# Fitting a nanobody to a Clostridium DUF3343 protein

The surface this nanobody covers on its target, a DUF3343 domain-containing protein from Clostridium, spans a helix, neighbouring strands and the C-terminal tail. All structures and outcomes here come from computational predictions of the interface, not from measurements.

Target sequence: METYENEFIIVFQSYNQAMLLYSELIKMGCKVQMVSTPCNLTKGCSQSITFSTIDIRKIIDALENNNMKVAGIYKIIKNNNYVNYIPIQRA

Starting nanobody: EVQLVESGGGLVQPGGSLRLSCVGSGRDVFLLQAGWYRQAPGQEPEFLARIMLTGNTYYADSVKGRFTISRDLAKSTVYLQMDYLKPEDTAVYYCNALGVLEVGDAWGQGTQVTVSS

Structure prediction before any mutation:
Amino acid sequence: METYENEFIIVFQSYNQAMLLYSELIKMGCKVQMVSTPCNLTKGCSQSITFSTIDIRKIIDALENNNMKVAGIYKIIKNNNYVNYIPIQRA
Amino acid sequence: EVQLVESGGGLVQPGGSLRLSCVGSGRDVFLLQAGWYRQAPGQEPEFLARIMLTGNTYYADSVKGRFTISRDLAKSTVYLQMDYLKPEDTAVYYCNALGVLEVGDAWGQGTQVTVSS
């Protein structure tokens, strides 16, 4: 049974988007992780960022400050044997 | 547990306008996503509008251009502005939200909108 430590995942349109946002979020003091994009969410970028509830507002600020349109943002819901991804932002 | 309460429904003439409000419990209730649906008697529920994390909005074709979803996060409130109302818009209107900590959607109990002469 797999679980993620953070509760949300950002899927990017490009590797460059992922690296830019990651750098900014670290500078803002966010507790984020760079991870491989889950196969069922892949849209051509192999890297994603996970984050928790405490950083949601900083994530929004970072996206707006950079005029960044990501491929998607999902809430991660685990159940007994599976991880479900519920979209909370679309491209 | 998240609780949602709709208000602002009522009787309105065709061509009129009405604004629905949905007040939620807690500061972050509408942060992730919130939406509006309606159901007329004997019909399946119909999606109307959704607002998502960064404020992007989505509408059903049947209401695009006439209905507008918005939110005020500081007041924990989501709105549905309904313009150019038609008798076909008569239904019970429900709001919903995906809460930050919850695994499923929260739903209100609904508010009746009746469009009739």
């Amino acid at each position: 049974m797999e679980t993620y430590e953070n509760e949300f995942i950002i899927v990017f349109q490009s590797y460059n988007q992922a690296m830019l946002l990651y750098s900014e979020l670290i500078k803002m003091g966010c507790k984020v992780q760079m991870v491989s994009t889950p196969c069922n969410l892949t849209k051509g970028c192999s890297q994603s960022i996970t984050f928790s509830t405490i950083d949601i507002r900083k994530i929004i600020d970072a996206l707006e400050n950079n005029n960044m349109k990501v491929a998607g943002i999902y809430k991660i819901i685990k159940n007994n044997n599976y991880v479900n991804y519920i979209p909370i932002q679309r491209a | 547990e998240v609780q949602l309460v709709e208000s602002g429904g009522g009787l309105v003439q065709p061509g009129g306008s009405l604004r629905l409000s949905c007040v939620g419990s807690g500061r972050d209730v509408f942060l992730l996503q919130a939406g509006w649906y309606r159901q007329a008697p004997g019909q399946e529920p119909e999606f109307l509008a959704r607002i998502m994390l960064t404020g992007n909005t989505y509408y059903a074709d049947s209401v695009k251009g006439r209905f507008t979803i918005s939110r005020d996060l500081a007041k924990s409130t989501v709105y549905l502005q309904m313009d150019y109302l038609k008798p076909e818009d008569t239904a019970v209107y429900y709001c919903n939200a995906l809460g930050v900590l919850e695994v499923g959607d929260a739903w209100g109990q609904g508010t009746q909108v009746t469009v009739s002469s």

Numbering runs sequentially along each chain, not by an antibody scheme. Mutations are always in the binder, and each step is compared with the running best.

## The edges of the site

Problem 1. What do T54L, V100L and E102D do to predicted affinity?

Solution. They raise it, and this design becomes the running best. In CDR2, L54 gives up threonine's side-chain hydrogen bond to target Q89 but reaches target I60 and L63, a plausible hydrophobic gain. In CDR3, L100 loses target I56, while it and D102 keep their backbone bonds to target K75. No single mutation can be credited.

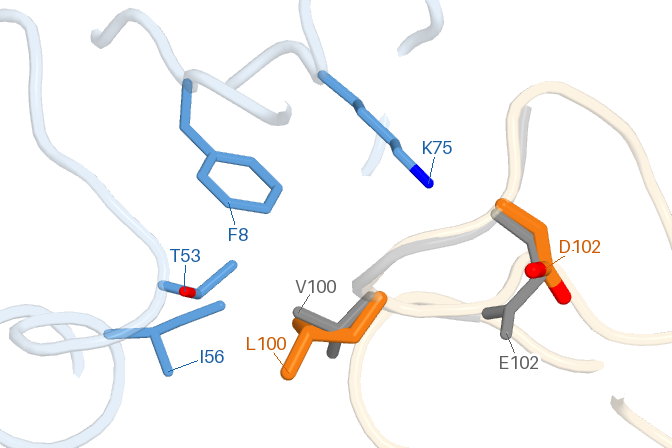
V100L and E102D near target T53, I56 and K75, with old side chains gray, new ones orange and target residues blue. Only one of the repeated predictions is pictured each time, with dashes for its possible hydrogen bonds; the text follows the consensus of the predictions, so the two can differ.

Problem 2. Does Y58D make this a weaker binder in the model?

Solution. No, predicted binding is about unchanged, so the running best stays. The CDR2 tyrosine only grazes the target's tail, whereas aspartate forms a salt bridge with target R90. Binder L100 loses its backbone bond to target K75, which may offset the gain.

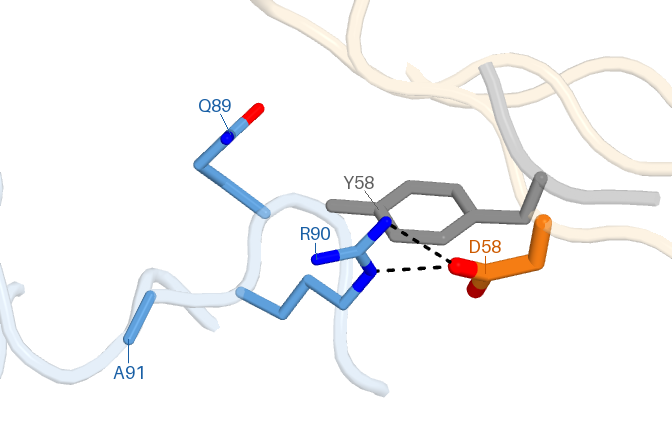
Y58D beside target Q89, R90 and A91.

Problem 3. What is the computed verdict on L31Q, G99Q and V103Y?

Solution. Detrimental. Q31 in CDR1 still meets target I56, and in CDR3, Q99 and Y103 still meet target K75 and I77. Elsewhere, binder Q33 loses its hydrogen bond to target P87, and binder L53 trades target I56 for I73. The mutated residues' own contacts do not explain the decline.

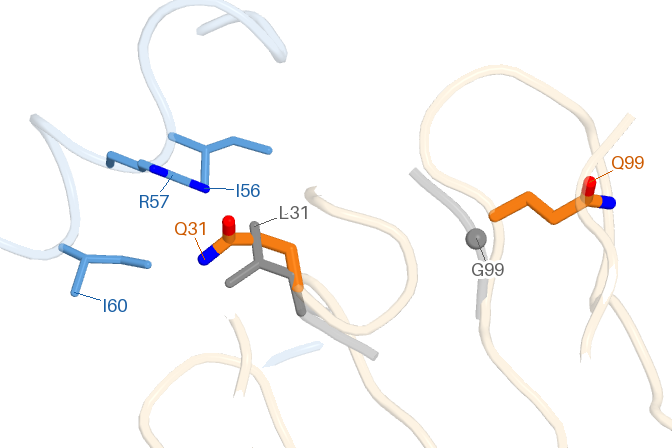
L31Q and G99Q, shown with target I56, R57 and I60.

## Around target I60 and I88

Problem 4. Are M52Q, L53M and L101M expected to increase affinity?

Solution. No, a decrease is expected. In CDR2, Q52 exchanges packing against target R90 for a hydrogen bond to its backbone, and M53 reaches target I73. M101 in CDR3 settles against target T53. Binder Q33 and N56 lose hydrogen bonds, however, and a polar residue at 52 may cover target I88 less well.

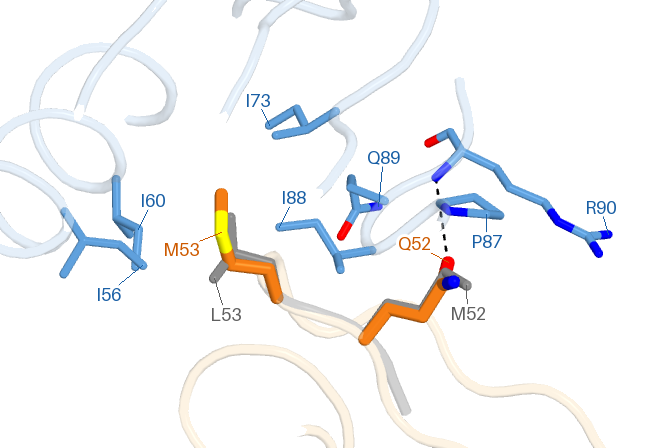
L53M and M52Q among target I56, I60, I73, I88 and R90.

Problem 5. Characterise the predicted binding outcome of L53Y.

Solution. Greatly impaired. Binder L53 nestles among target I56, I60 and I88, pairing its backbone with that of I88. With tyrosine, the model finds no reliable placement. A bulky ring with a hydroxyl probably suits this hydrophobic hollow poorly.

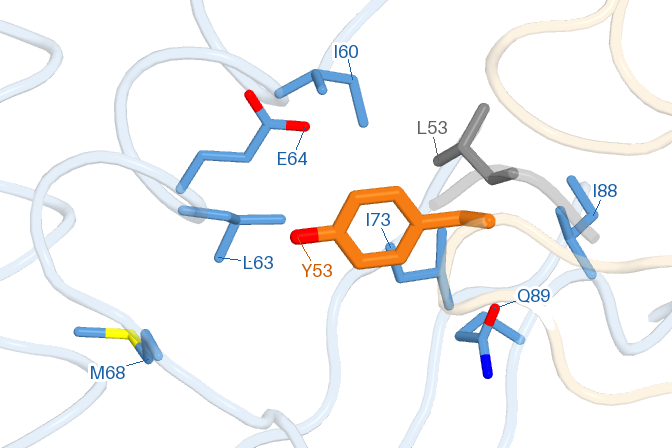
L53Y with target I60, L63, I73 and I88.

Problem 6. Do R50N, L53F and L98V leave modelled binding better or worse than the running best?

Solution. Worse. N50 removes a positive charge near target R90 but makes no lasting contact. F53 keeps leucine's partners and adds target I73. In CDR3, V98 retains target I86 but loses K75, while binder L100 and V103 lose their holds on target K75 and I77. That loosening may outweigh any gain.

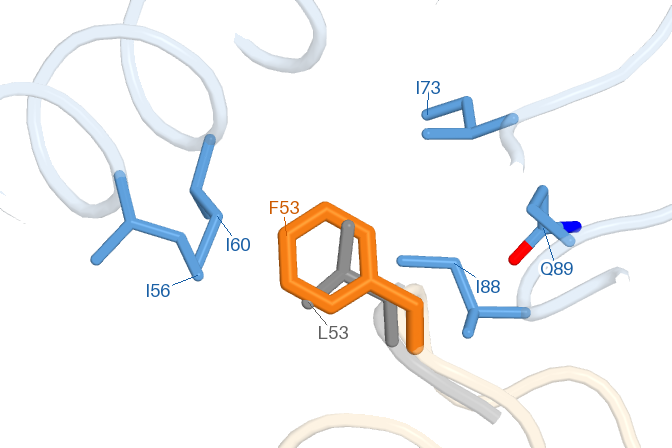
L53F among target I56, I60, I73 and I88.

## CDR1 and the target's C-terminal stretch

Problem 7. What does Q33T do to predicted affinity?

Solution. It raises it, and T33 is carried forward. This CDR1 position swaps a hydrogen bond to the backbone of target P87 for packing against target I88. Binder L31 also gains target I60, and binder L100 gains target F8. The shorter side chain probably lets the nonpolar surfaces fit more closely.

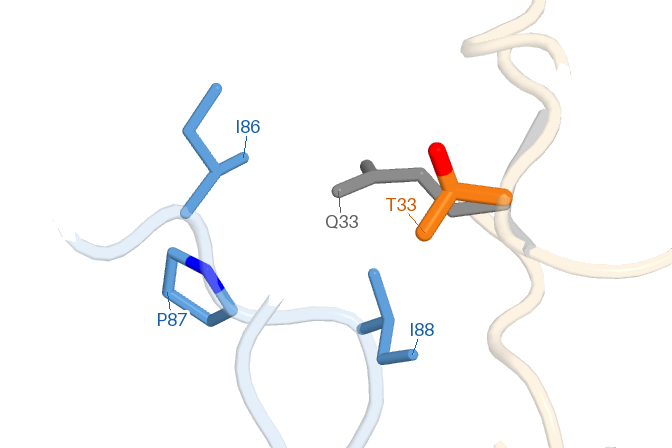
Q33T beside target I86, P87 and I88.

Problem 8. Do V29S, M52F and Y58D weaken predicted binding?

Solution. No, they strengthen it, and all join the running best. Position 29 stays off the target, F52 lies across target I88, Q89 and R90, and D58 forms a salt bridge with R90. CDR1 rearranges: F30 meets target I56 and R57, while D28 and L31 lose contacts. Y58D alone was neutral earlier, which hints at a role for the other mutations without isolating either.

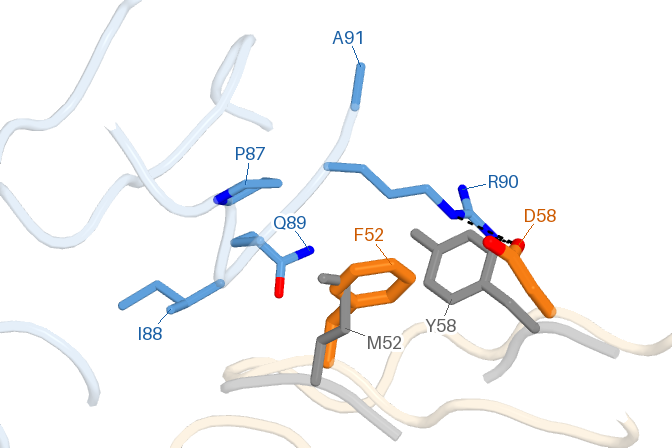
M52F and Y58D along target I88, Q89 and R90.

Problem 9. What is the computed verdict on F30Y, F52A and V103I?

Solution. Strongly detrimental. Y30 and I103 keep their predecessors' partners, but A52 touches only target Q89, leaving I88 and R90. Binder T57 and D58 also lose their bonds to R90. Removing the ring plausibly unseats CDR2 from the tail.

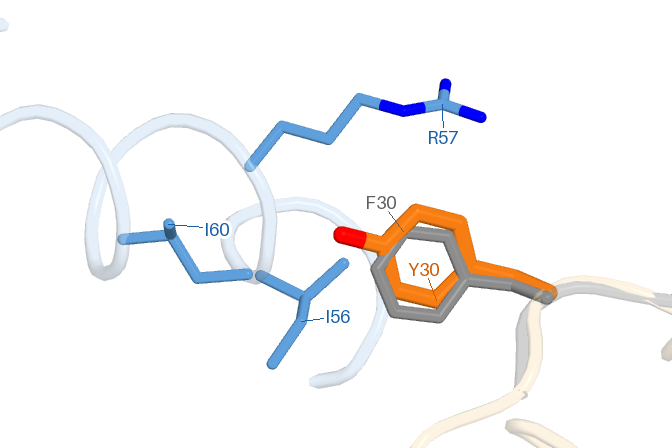
F30Y against target I56, R57 and I60.

## CDR2 and CDR3 across the helix and strands

Problem 10. Are L54E, L98K and L101P expected to increase affinity?

Solution. No, a large decrease is expected, and no dependable complex emerges. Possible causes include a charge where leucine met target I60 and L63, a lysine near target K75, and a proline constraining CDR3 near target T53. These cannot be separated.

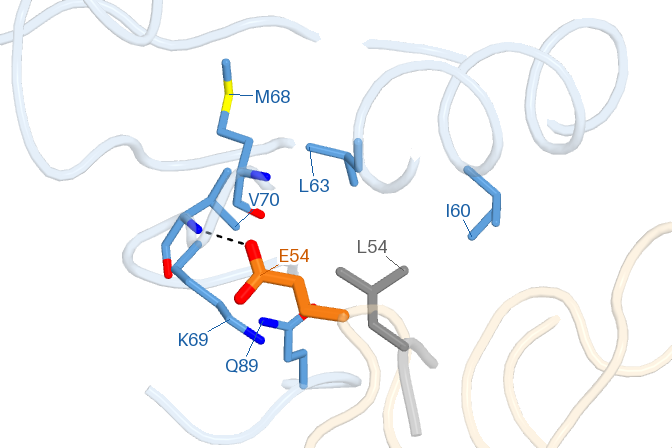
L54E with target I60, L63 and Q89.

Problem 11. Characterise the predicted binding outcome of F30R, L54Q and L100V.

Solution. Impaired. R30 only brushes the helix that phenylalanine covered, and may be repelled by target R57. Q54 gains a hydrogen bond to the backbone of target M68 but loses target I60, and V100 no longer reaches target F8. Each gives up hydrophobic contact, a likely common cost.

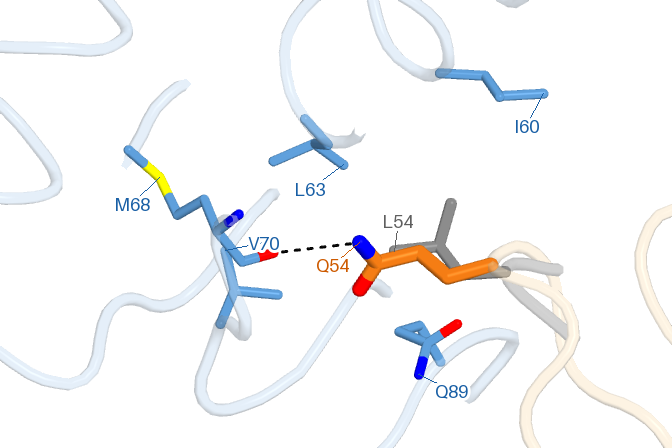
L54Q near target I60, L63, M68 and Q89.

Problem 12. Do F52P, T57S and V103T leave modelled binding better or worse than the running best?

Solution. Much worse. P52 loses target I88, and S57 drops the backbone bond to target R90, although T103 still meets target I77. Binder L53, L54 and N56 also shed contacts, suggesting a broad disturbance of CDR2.

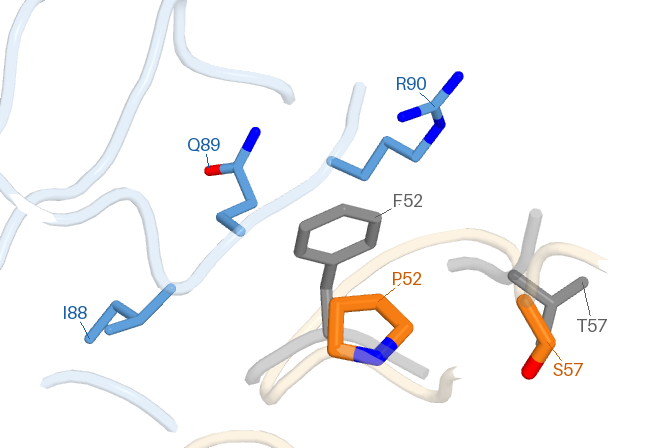
F52P and T57S beside target I88, Q89 and R90.

Problem 13. What do F52H, L53F and D102Q do to predicted affinity?

Solution. They reduce it sharply. H52 hardly engages the surface phenylalanine covered, so a smaller, polar ring seems a poor substitute. F53 adds target F51 and I73 but loses its backbone bond to target Q89. Q102 keeps its bond to target K75, while binder L100 leaves target F8 and I56.

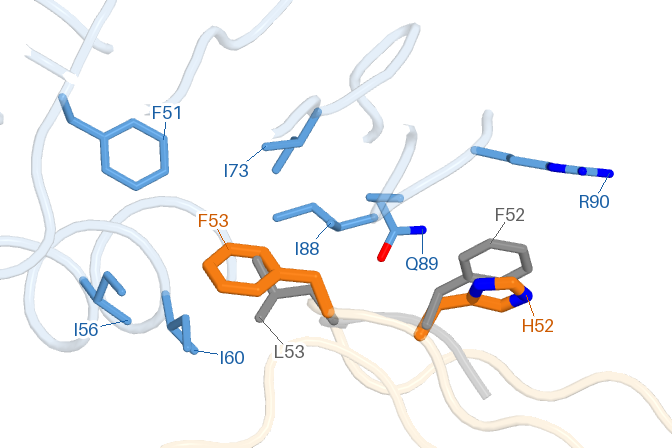
L53F and F52H with target F51, I60, I73, I88 and Q89.

Problem 14. Do F52D, L100G and D102E weaken predicted binding?

Solution. Yes, greatly. D52 hydrogen-bonds to the backbone of target R90 but abandons target I88. G100 and E102 retain backbone bonds to target K75, yet glycine has no side chain to cover target F8, T53 and I56. Polar links apparently cannot replace the lost packing.

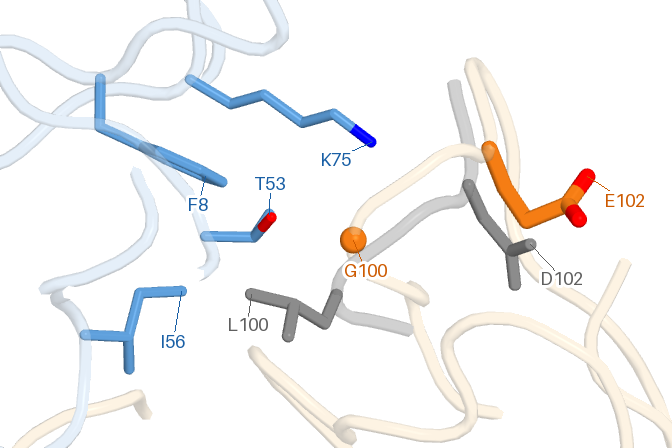
L100G and D102E near target F8, T53, I56 and K75.

Problem 15. What is the computed verdict on D58P, L98D and G99Q?

Solution. Strongly detrimental. D98 gains a salt bridge and Q99 a backbone bond, each with target K75, but P58 lets go of target R90. Binder F30 also slips from target I56 and R57 as D28 and L31 move in. Since tyrosine at 58 was tolerated earlier, the lost charge may matter less than the constraint proline imposes.

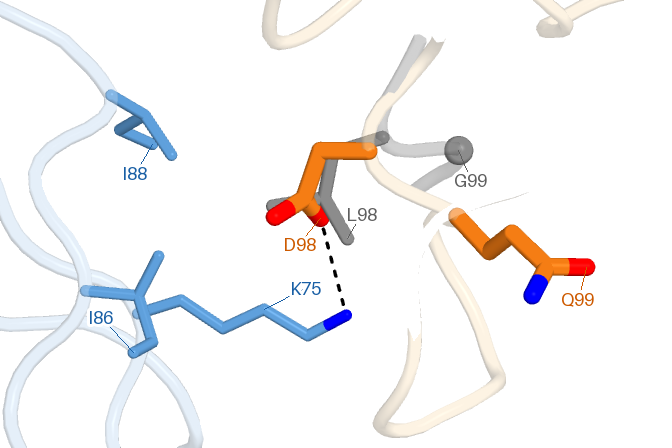
L98D and G99Q beside target K75, I86 and I88.

Problem 16. Are L54S, N56A and L98F expected to increase affinity?

Solution. No, a large decrease is expected. S54 adds a hydrogen bond to target Q89 but loses target I60 and L63, and A56 cannot keep asparagine's bond to Q89. F98 rests against target K75 and I86, seemingly without making up for the losses in CDR2.

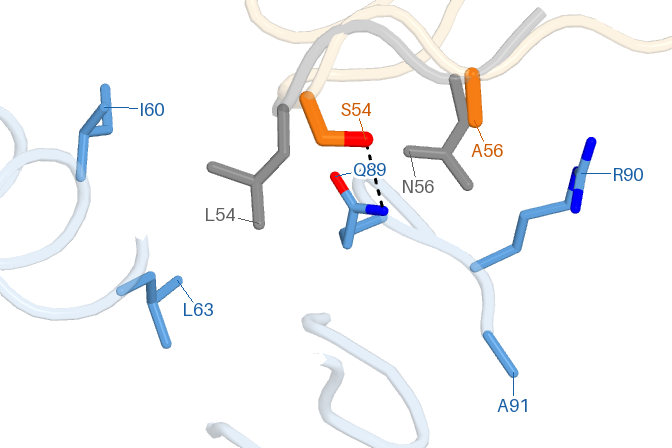
L54S and N56A with target I60, L63, Q89 and R90.

## What the target wants

The overall best comes from step 8 and carries V29S, Q33T, M52F, T54L, Y58D, V100L and E102D. Its interface is confidently modelled, and its predicted binding is far better than that of the start.

Final nanobody: EVQLVESGGGLVQPGGSLRLSCVGSGRDSFLLTAGWYRQAPGQEPEFLARIFLLGNTDYADSVKGRFTISRDLAKSTVYLQMDYLKPEDTAVYYCNALGLLDVGDAWGQGTQVTVSS

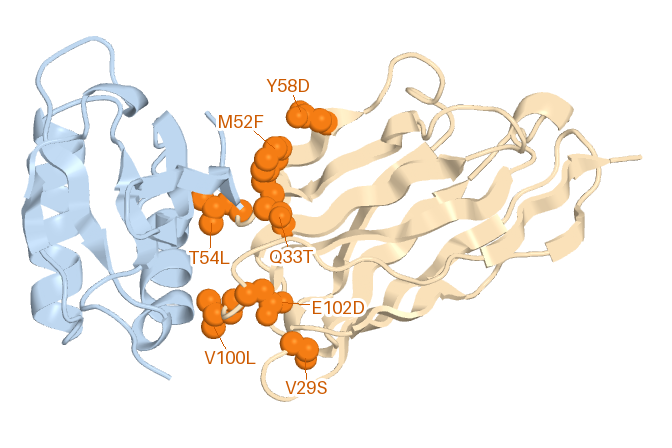
The final complex, with the target pale blue, the binder pale orange and side chains that differ from the start as orange spheres.

The predictions favor hydrophobic coverage centred on target I56, I60 and I88. CDR2 supplies much of it, with phenylalanine at 52 and leucines at 53 and 54. At the edge, binder N56 hydrogen-bonds to target Q89, while the T57 backbone and an acidic D58 hold target R90, although that salt bridge alone brings no clear gain.

In CDR1, the predictions favor F30 against the helix, with L32 and a compact T33 against target I88. In CDR3, L100 covers target F8, T53 and I56, V103 meets target I77, and the backbone at 100 and 102 holds target K75.

The predictions argue against tyrosine at 53, small or polar residues at 52, polar residues at 54, glycine at 100 and new prolines in these loops. Only the first of these is isolated by a single mutation, and the rest are inferred from combinations. Avoid trading well-fitted hydrophobic contact for an extra hydrogen bond or salt bridge.